Nanobody variants against the putative septation protein SpoVG

A phenylalanine on the last helix of SpoVG, a putative septation protein from Bacillota, is the only aromatic residue in this binding site. The site also takes in a neighbouring β-strand and the acidic end of the chain. All structures and binding outcomes here are computed predictions, and none has been measured.

Target sequence: MNITDVRIRKVETDNRMKAIASITLDDCFVIHDLRVIQGDEHLFVAMPSRKTSTGEFKDIAHPINHDTRKELEQFVIKAYEEAE

Starting nanobody: EVQLVESGGGLVQAGGSLRLSCAASGFTSNILRTDWYRQAPGKQRVVVASIYKDGDTNYSNSVKGRFTISRDNAKNTVYLQMNSLKPEDTAVYYCAALVRVSGDYFRLYWGQGTQVTVSS

Predicted complex (target, then binder):
């Protein structure tokens, strides 16, 4: 599985969110509303989520294994760093 | 625009080696990642190796330890060294580059492919 298309929108903000991203997987599936977040020691990628009626946030799309999670984060963060 | 030209395919005996080349031209400074894909007859196209602008690499499990992706920045060329080749490695191999096409948008560009045939 490979990311074949990405759109990065950098955001001007005082908080930890640095960008919103959309990715296309294998030229056939799009995930919107990924977020690049500044953590304490490194950037990470939050998956799109929805606030439930109890106030919790649940991811609506996410990797289901460690290798896929790492590849997705690596790619999105590297694209964020290259975007203008 | 970025243009990609693959070379180095051919016929090789099982256990042998081949080195594929992907020469890039155009706005090559906008390439974030270069990939090698392969497509066996009747199968879908799958990625086997990737190299990022910063040198980080990824491999599919089917080729780990046998294939090596590398880059020569002076020549704008990415290589795939394929060792210990097996008949199941027979496929058309495609170079692809993920390119920043605008300030916020990246997409994949493809070469035309090169045939690799591994005989037993």
């Amino acid at each position: 599985m490979n990311i074949t298309d990405v759109r990065i929108r950098k955001v001007e903000t005082d908080n930890r969110m640095k960008a919103i991203a959309s990715i296309t997987l294998d030229d056939c599936f799009v995930i919107h509303d990924l977020r690049v977040i500044q953590g304490d020691e490194h950037l990470f990628v939050a998956m799109p989520s929805r606030k439930t009626s109890t106030g919790e946030f649940k991811d609506i799309a996410h990797p289901i294994n460690h290798d896929t999670r790492k590849e997705l984060e690596q790619f999105v963060i590297k694209a964020y760093e290259e975007a203008e | 625009e970025v243009q990609l030209v693959e070379s180095g395919g051919g016929l090789v005996q099982a256990g042998g080696s081949l080195r594929l080349s992907c020469a890039a031209s155009g706005f090559t400074s906008n390439i974030l990642r270069t990939d090698w894909y392969r497509q066996a007859p009747g199968k879908q196209r799958v990625v086997v190796a990737s190299i990022y602008k910063d040198g980080d690499t990824n491999y599919s499990n089917s080729v780990k330890g046998r294939f090596t992706i590398s880059r020569d920045n002076a020549k704008n060329t990415v290589y795939l060294q394929m060792n210990s080749l097996k008949p199941e490695d027979t496929a058309v191999y495609y170079c692809a580059a993920l390119v920043r096409v605008s300030g916020d948008y990246f997409r994949l560009y493809w070469g035309q492919g090169t045939q690799v045939t591994v005989s037993s």

Numbering runs sequentially along each chain and follows no antibody scheme. Each round mutates the parent sequence, meaning the best design so far, and is judged against it.

Round 1. p.Lys53Tyr/p.Asp104Leu gives a large predicted loss. In the parent sequence, Lys53 of CDR2 forms a salt bridge with target Glu82, while Asp104 of CDR3 pairs with target Arg7 and makes a backbone hydrogen bond to target Ile8. Both charges go at once, and the variant cannot be placed reliably, so neither mutation can be singled out.

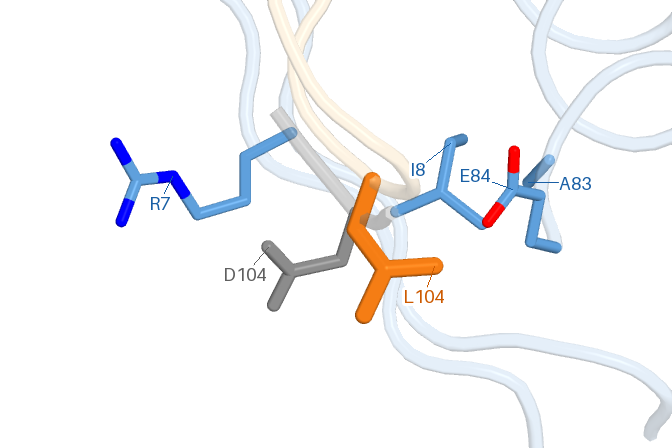
The p.Asp104Leu site near target Arg7 and Ile8, with the old side chain gray, the new one orange and target residues blue. Each close-up shows one of several predicted models, with close polar atoms joined by dashes; the text goes by what most predictions agree on, which may be fewer bonds.

Round 2. With p.Tyr105Gln, the nanobody is less likely to bind, by the model. Tyr105 in CDR3 lies against target Asp5 and Arg7 and hydrogen-bonds to Asp5. Glutamine can form hydrogen bonds but has no ring, which may matter here, although its own contacts are uncertain.

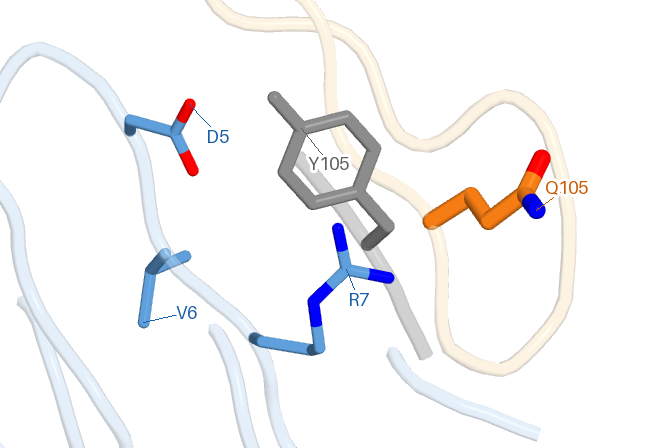
The p.Tyr105Gln variant overlaid on the parent's pose, beside target Asp5, Val6 and Arg7.

Round 3. p.Tyr105Ser brings a predicted loss. Serine keeps a hydroxyl but probably cannot cover target Asp5 and Arg7 as tyrosine does. No dependable arrangement of the complex emerges.

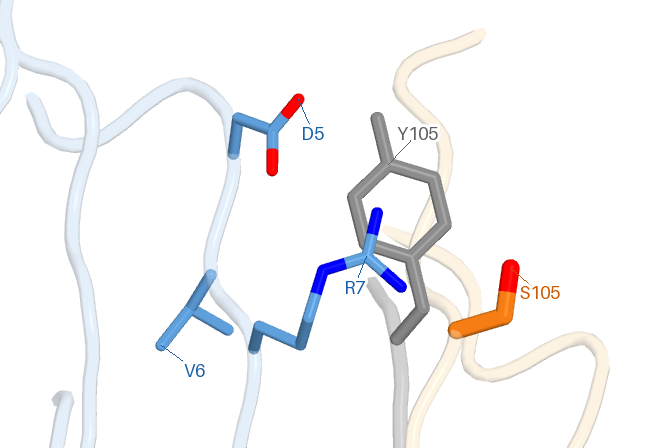
The p.Tyr105Ser variant superimposed on the parent's pose, with target Asp5, Val6 and Arg7.

Round 4. p.Tyr52Trp/p.Phe106Ile makes binding far less likely, by the model. Tyr52 in CDR2 rests on target Gln74, Phe75 and Lys78. Phe106 in CDR3 bonds to the backbone of target Val6 and fits its ring among Val6, Ala79, Glu82 and Ala83, between strand and helix. The variant's placement is unresolved, and this round alone cannot apportion the loss.

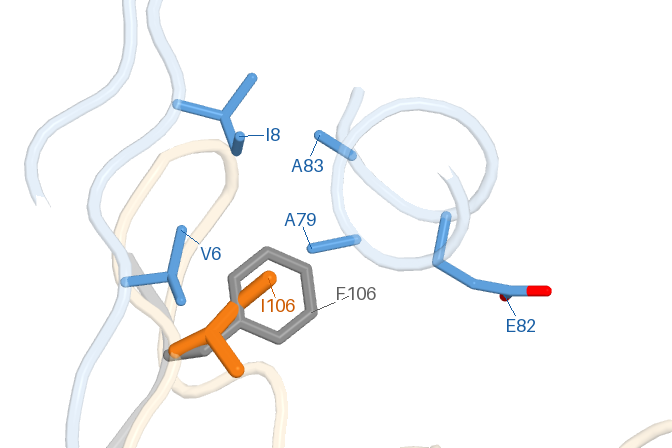
The p.Phe106Ile site among target Val6, Ile8, Ala79, Glu82 and Ala83.

Round 5. For p.Leu32Trp/p.Asp104Thr, the result is a predicted loss. Leu32 in CDR1 sits against target Lys78, Ala79 and Glu82, where tryptophan may be too bulky. Threonine also gives up the salt bridge to target Arg7. With no trustworthy structure, the cause stays open.

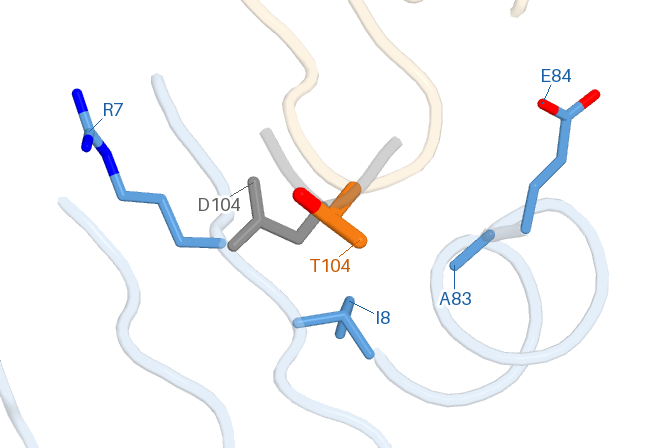
The p.Asp104Thr site with target Arg7, Ile8, Ala83 and Glu84.

Round 6. On its own, p.Phe106Ile produces a predicted loss. The new contacts are uncertain, but a shorter, β-branched side chain probably fills the space between target Val6 and the helix less well than a ring. The loss is milder than in round 4, so tryptophan at binder position 52 appears to cost something in that background.

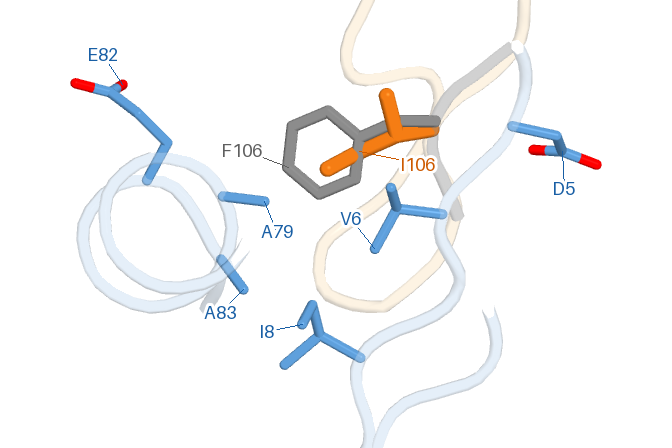
The p.Phe106Ile site facing target Asp5, Val6, Ile8, Ala79, Glu82 and Ala83.

Round 7. The p.Tyr52Phe/p.Tyr105Asn variant is less likely to bind, by the model. It loses a hydroxyl beside the target helix and the ring that covers target Asp5 and Arg7, and it settles into no clear position. The result fits rounds 2 and 3, though either mutation could contribute.

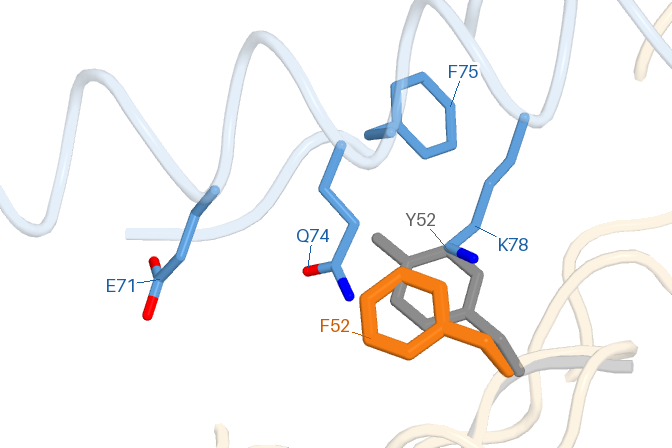
The p.Tyr52Phe site, overlaid on the parent's pose, near target Gln74, Phe75 and Lys78.

Round 8. p.Tyr52Trp/p.Asp104Gly yields a predicted gain. Trp52 meets the same target residues as tyrosine, Gln74, Phe75 and Lys78, with a broader ring. Gly104 loses the salt bridge to target Arg7 but keeps the backbone bond to Ile8, so that charge pair is dispensable here. More packing surface or a more pliable loop could explain the gain, and both mutations enter the parent sequence.

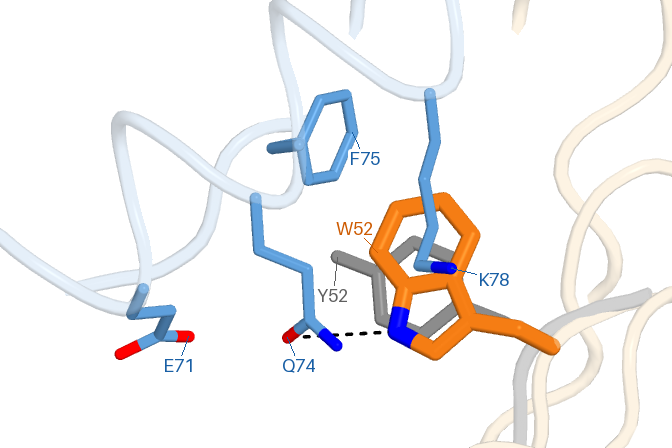
The p.Tyr52Trp site beside target Glu71, Gln74, Phe75 and Lys78.

Round 9. p.Leu32Ile/p.Asp56Ser leads to a predicted loss. Leu32 now contacts target Ala79 and Glu82, whereas isoleucine reaches only Glu82. In CDR2, Asp56 lies against target Lys78 and pairs with its charge, while serine merely grazes Gln74 and Lys78. Either change could loosen the modelled hold on the helix.

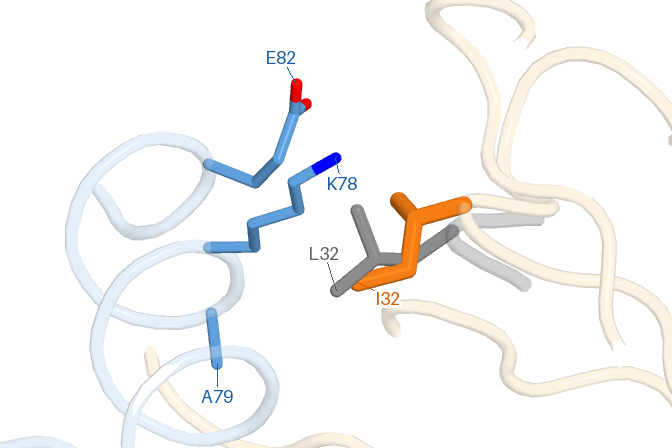
The p.Leu32Ile site with target Lys78, Ala79 and Glu82.

Round 10. With p.Trp52Phe/p.Gly104Asp, the predicted loss is large. Phe52 keeps target Lys78 but loses Gln74 and Phe75, while Asp104 recovers its salt bridge to target Arg7. Elsewhere, binder Leu32, Arg33 and Tyr37 lose target Ala79, Phe75 and Asn2, respectively. New contacts, including a salt bridge from binder Arg107 to target Asp27, do not compensate. Poorer helix coverage is a plausible cause, but the two mutations are not separated.

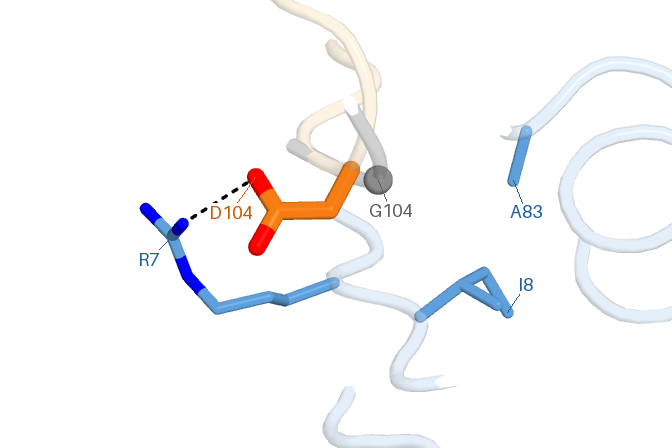
The p.Gly104Asp site near target Arg7, Ile8 and Ala83.

Round 11. p.Arg33Lys/p.Leu108Pro makes the nanobody more likely to bind, by the model. Lys33 in CDR1 leans on target Phe75, as arginine does. Pro108 in CDR3 stays against target Thr4 but loses leucine's backbone hydrogen bond to it. Binder Leu32 gains target Lys78, and binder Tyr37 leaves target Asn2. These contacts do not clearly explain the gain, though proline may stiffen the loop. Both mutations carry forward.

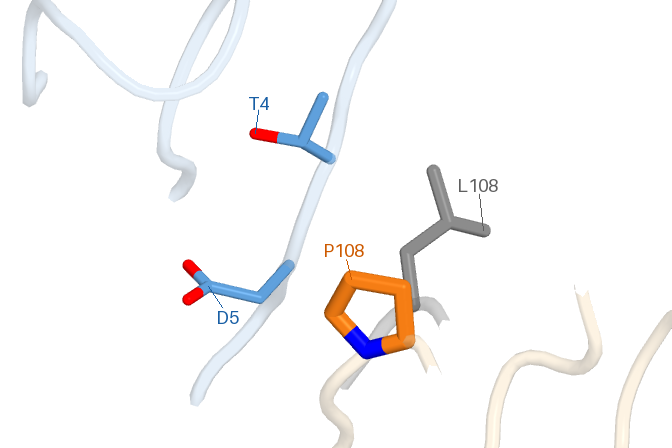
The p.Leu108Pro site beside target Thr4 and Asp5.

Round 12. In the updated parent sequence, p.Phe106Ile causes a large predicted loss. The ring spanning target Val6, Ala79, Glu82 and Ala83 is removed, and the complex again cannot be modelled with confidence. The intervening mutations evidently do not make up for it.

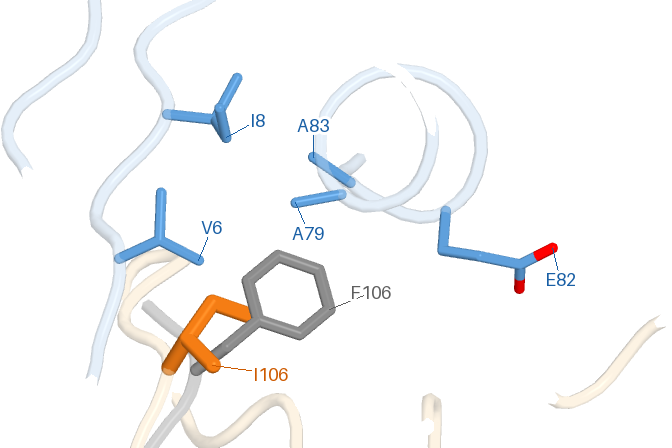
The p.Phe106Ile variant laid over the parent's pose, among target Val6, Ala79, Glu82 and Ala83.

Round 13. The p.Tyr105Phe/p.Phe106Val variant is far less likely to bind, by the model. Binder position 105 keeps a ring suited to covering target Asp5 and Arg7 but loses its hydroxyl, and position 106 shrinks sharply. The geometry is unreliable. Earlier rounds cast suspicion on the valine without clearing the other mutation.

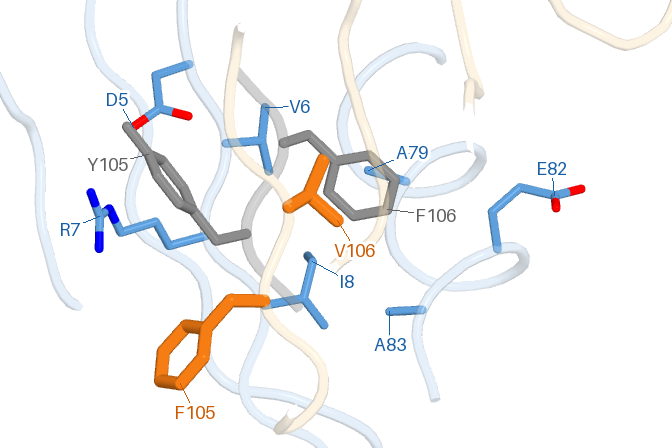
The p.Tyr105Phe/p.Phe106Val sites with target Asp5, Val6, Arg7, Ala79, Glu82 and Ala83.

Round 14. p.Phe106Leu results in a large predicted loss, with no well-defined binding mode. Leucine is hydrophobic and lacks β-branching, so branching alone cannot explain the losses at this position. The space between target Val6 and the helix seems to favor the size and flatness of a phenyl ring.

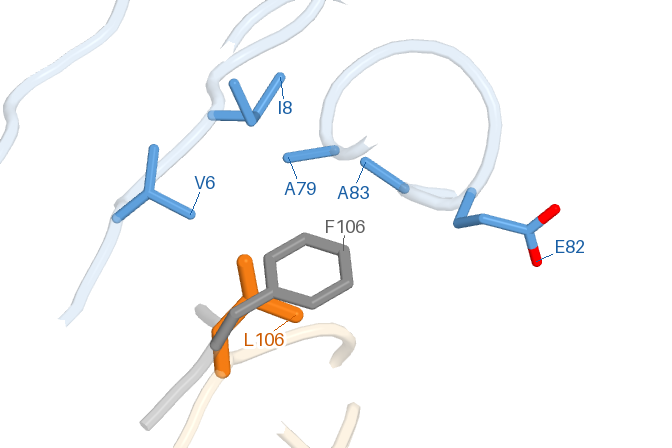
The p.Phe106Leu variant overlaid on the parent's pose, near target Val6, Ala79, Glu82 and Ala83.

Round 15. p.Leu98Phe gives a predicted gain. Leucine at this CDR3 position touches target Phe75, while phenylalanine reaches both Phe75 and Thr4, plausibly helping by linking helix and strand. Binder Leu32 also gains target Phe75, and binder Asn58 hydrogen-bonds to target Gln74. Binder Phe106 stops packing against target Val6 but keeps their backbone bond. The mutation joins the parent sequence.

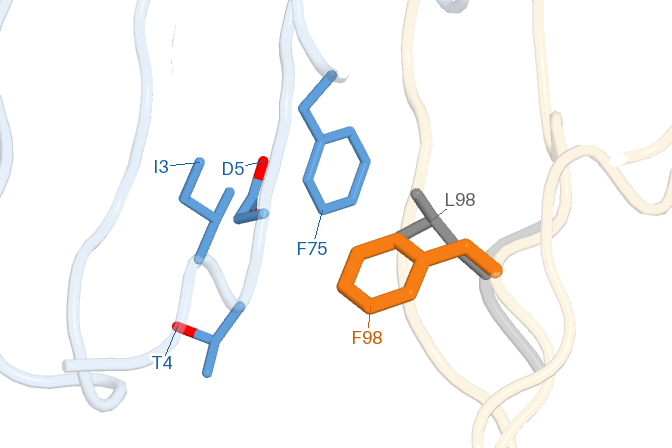
The p.Leu98Phe site with target Ile3, Thr4, Asp5 and Phe75.

Round 16. p.Asp56Trp/p.Phe106Tyr leaves the nanobody far less likely to bind, by the model. Trp56 trades the salt bridge with target Lys78 for contact with Gln74, which loses its hydrogen bond to binder Asn58. Tyr106 keeps the backbone bond to target Val6, rests on Val6 and Ala79, and hydrogen-bonds to the backbone of Ala79 and Ala83, but no longer packs against Glu82 or Ala83. The lost charge pair, a hydroxyl in a largely nonpolar space, or both may be responsible.

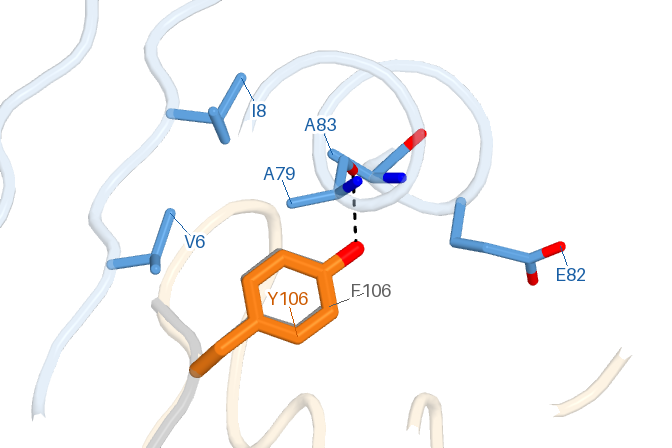
The p.Phe106Tyr site among target Val6, Ile8, Ala79, Glu82 and Ala83.

The best design overall comes from round 15 and carries p.Arg33Lys/p.Tyr52Trp/p.Leu98Phe/p.Asp104Gly/p.Leu108Pro. It shows a large predicted gain over the start, and its interface is modelled with confidence.

Final sequence: EVQLVESGGGLVQAGGSLRLSCAASGFTSNILKTDWYRQAPGKQRVVVASIWKDGDTNYSNSVKGRFTISRDNAKNTVYLQMNSLKPEDTAVYYCAAFVRVSGGYFRPYWGQGTQVTVSS

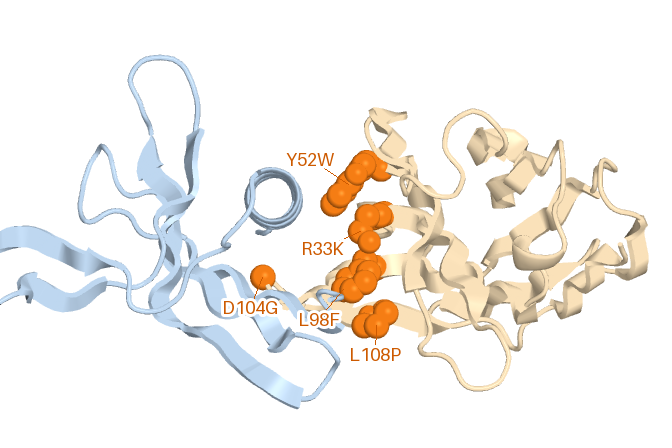
The final complex, with the target pale blue, the binder pale orange and side chains that differ from the start as orange spheres.

Against SpoVG, the predictions favor a binder that engages strand and helix together. Single mutations give the clearest support to three CDR3 rings: Phe106 against target Ala79, Glu82 and Ala83, Tyr105 over target Asp5 and Arg7, and Phe98 across target Thr4 and Phe75. Backbone bonds from binder Gly103, Gly104 and Phe106 tie the loop to target Glu84, Ile8 and Val6, respectively.

Along the helix, the favored design surrounds target Phe75 with binder Leu32, Lys33 and Trp52. It also matches charges, with binder Asp54 and Asp56 at target Lys78, binder Lys53 at target Glu82, and binder Arg100 at target Glu84. Lys33, Trp52, Gly104 and Pro108 are supported only as members of pairs.

The predictions disfavor aliphatic side chains at binder position 106 and smaller polar ones at 105. More tentatively, they argue against shrinking the ring at 52, replacing Leu32, or removing the charges at 53 and 56.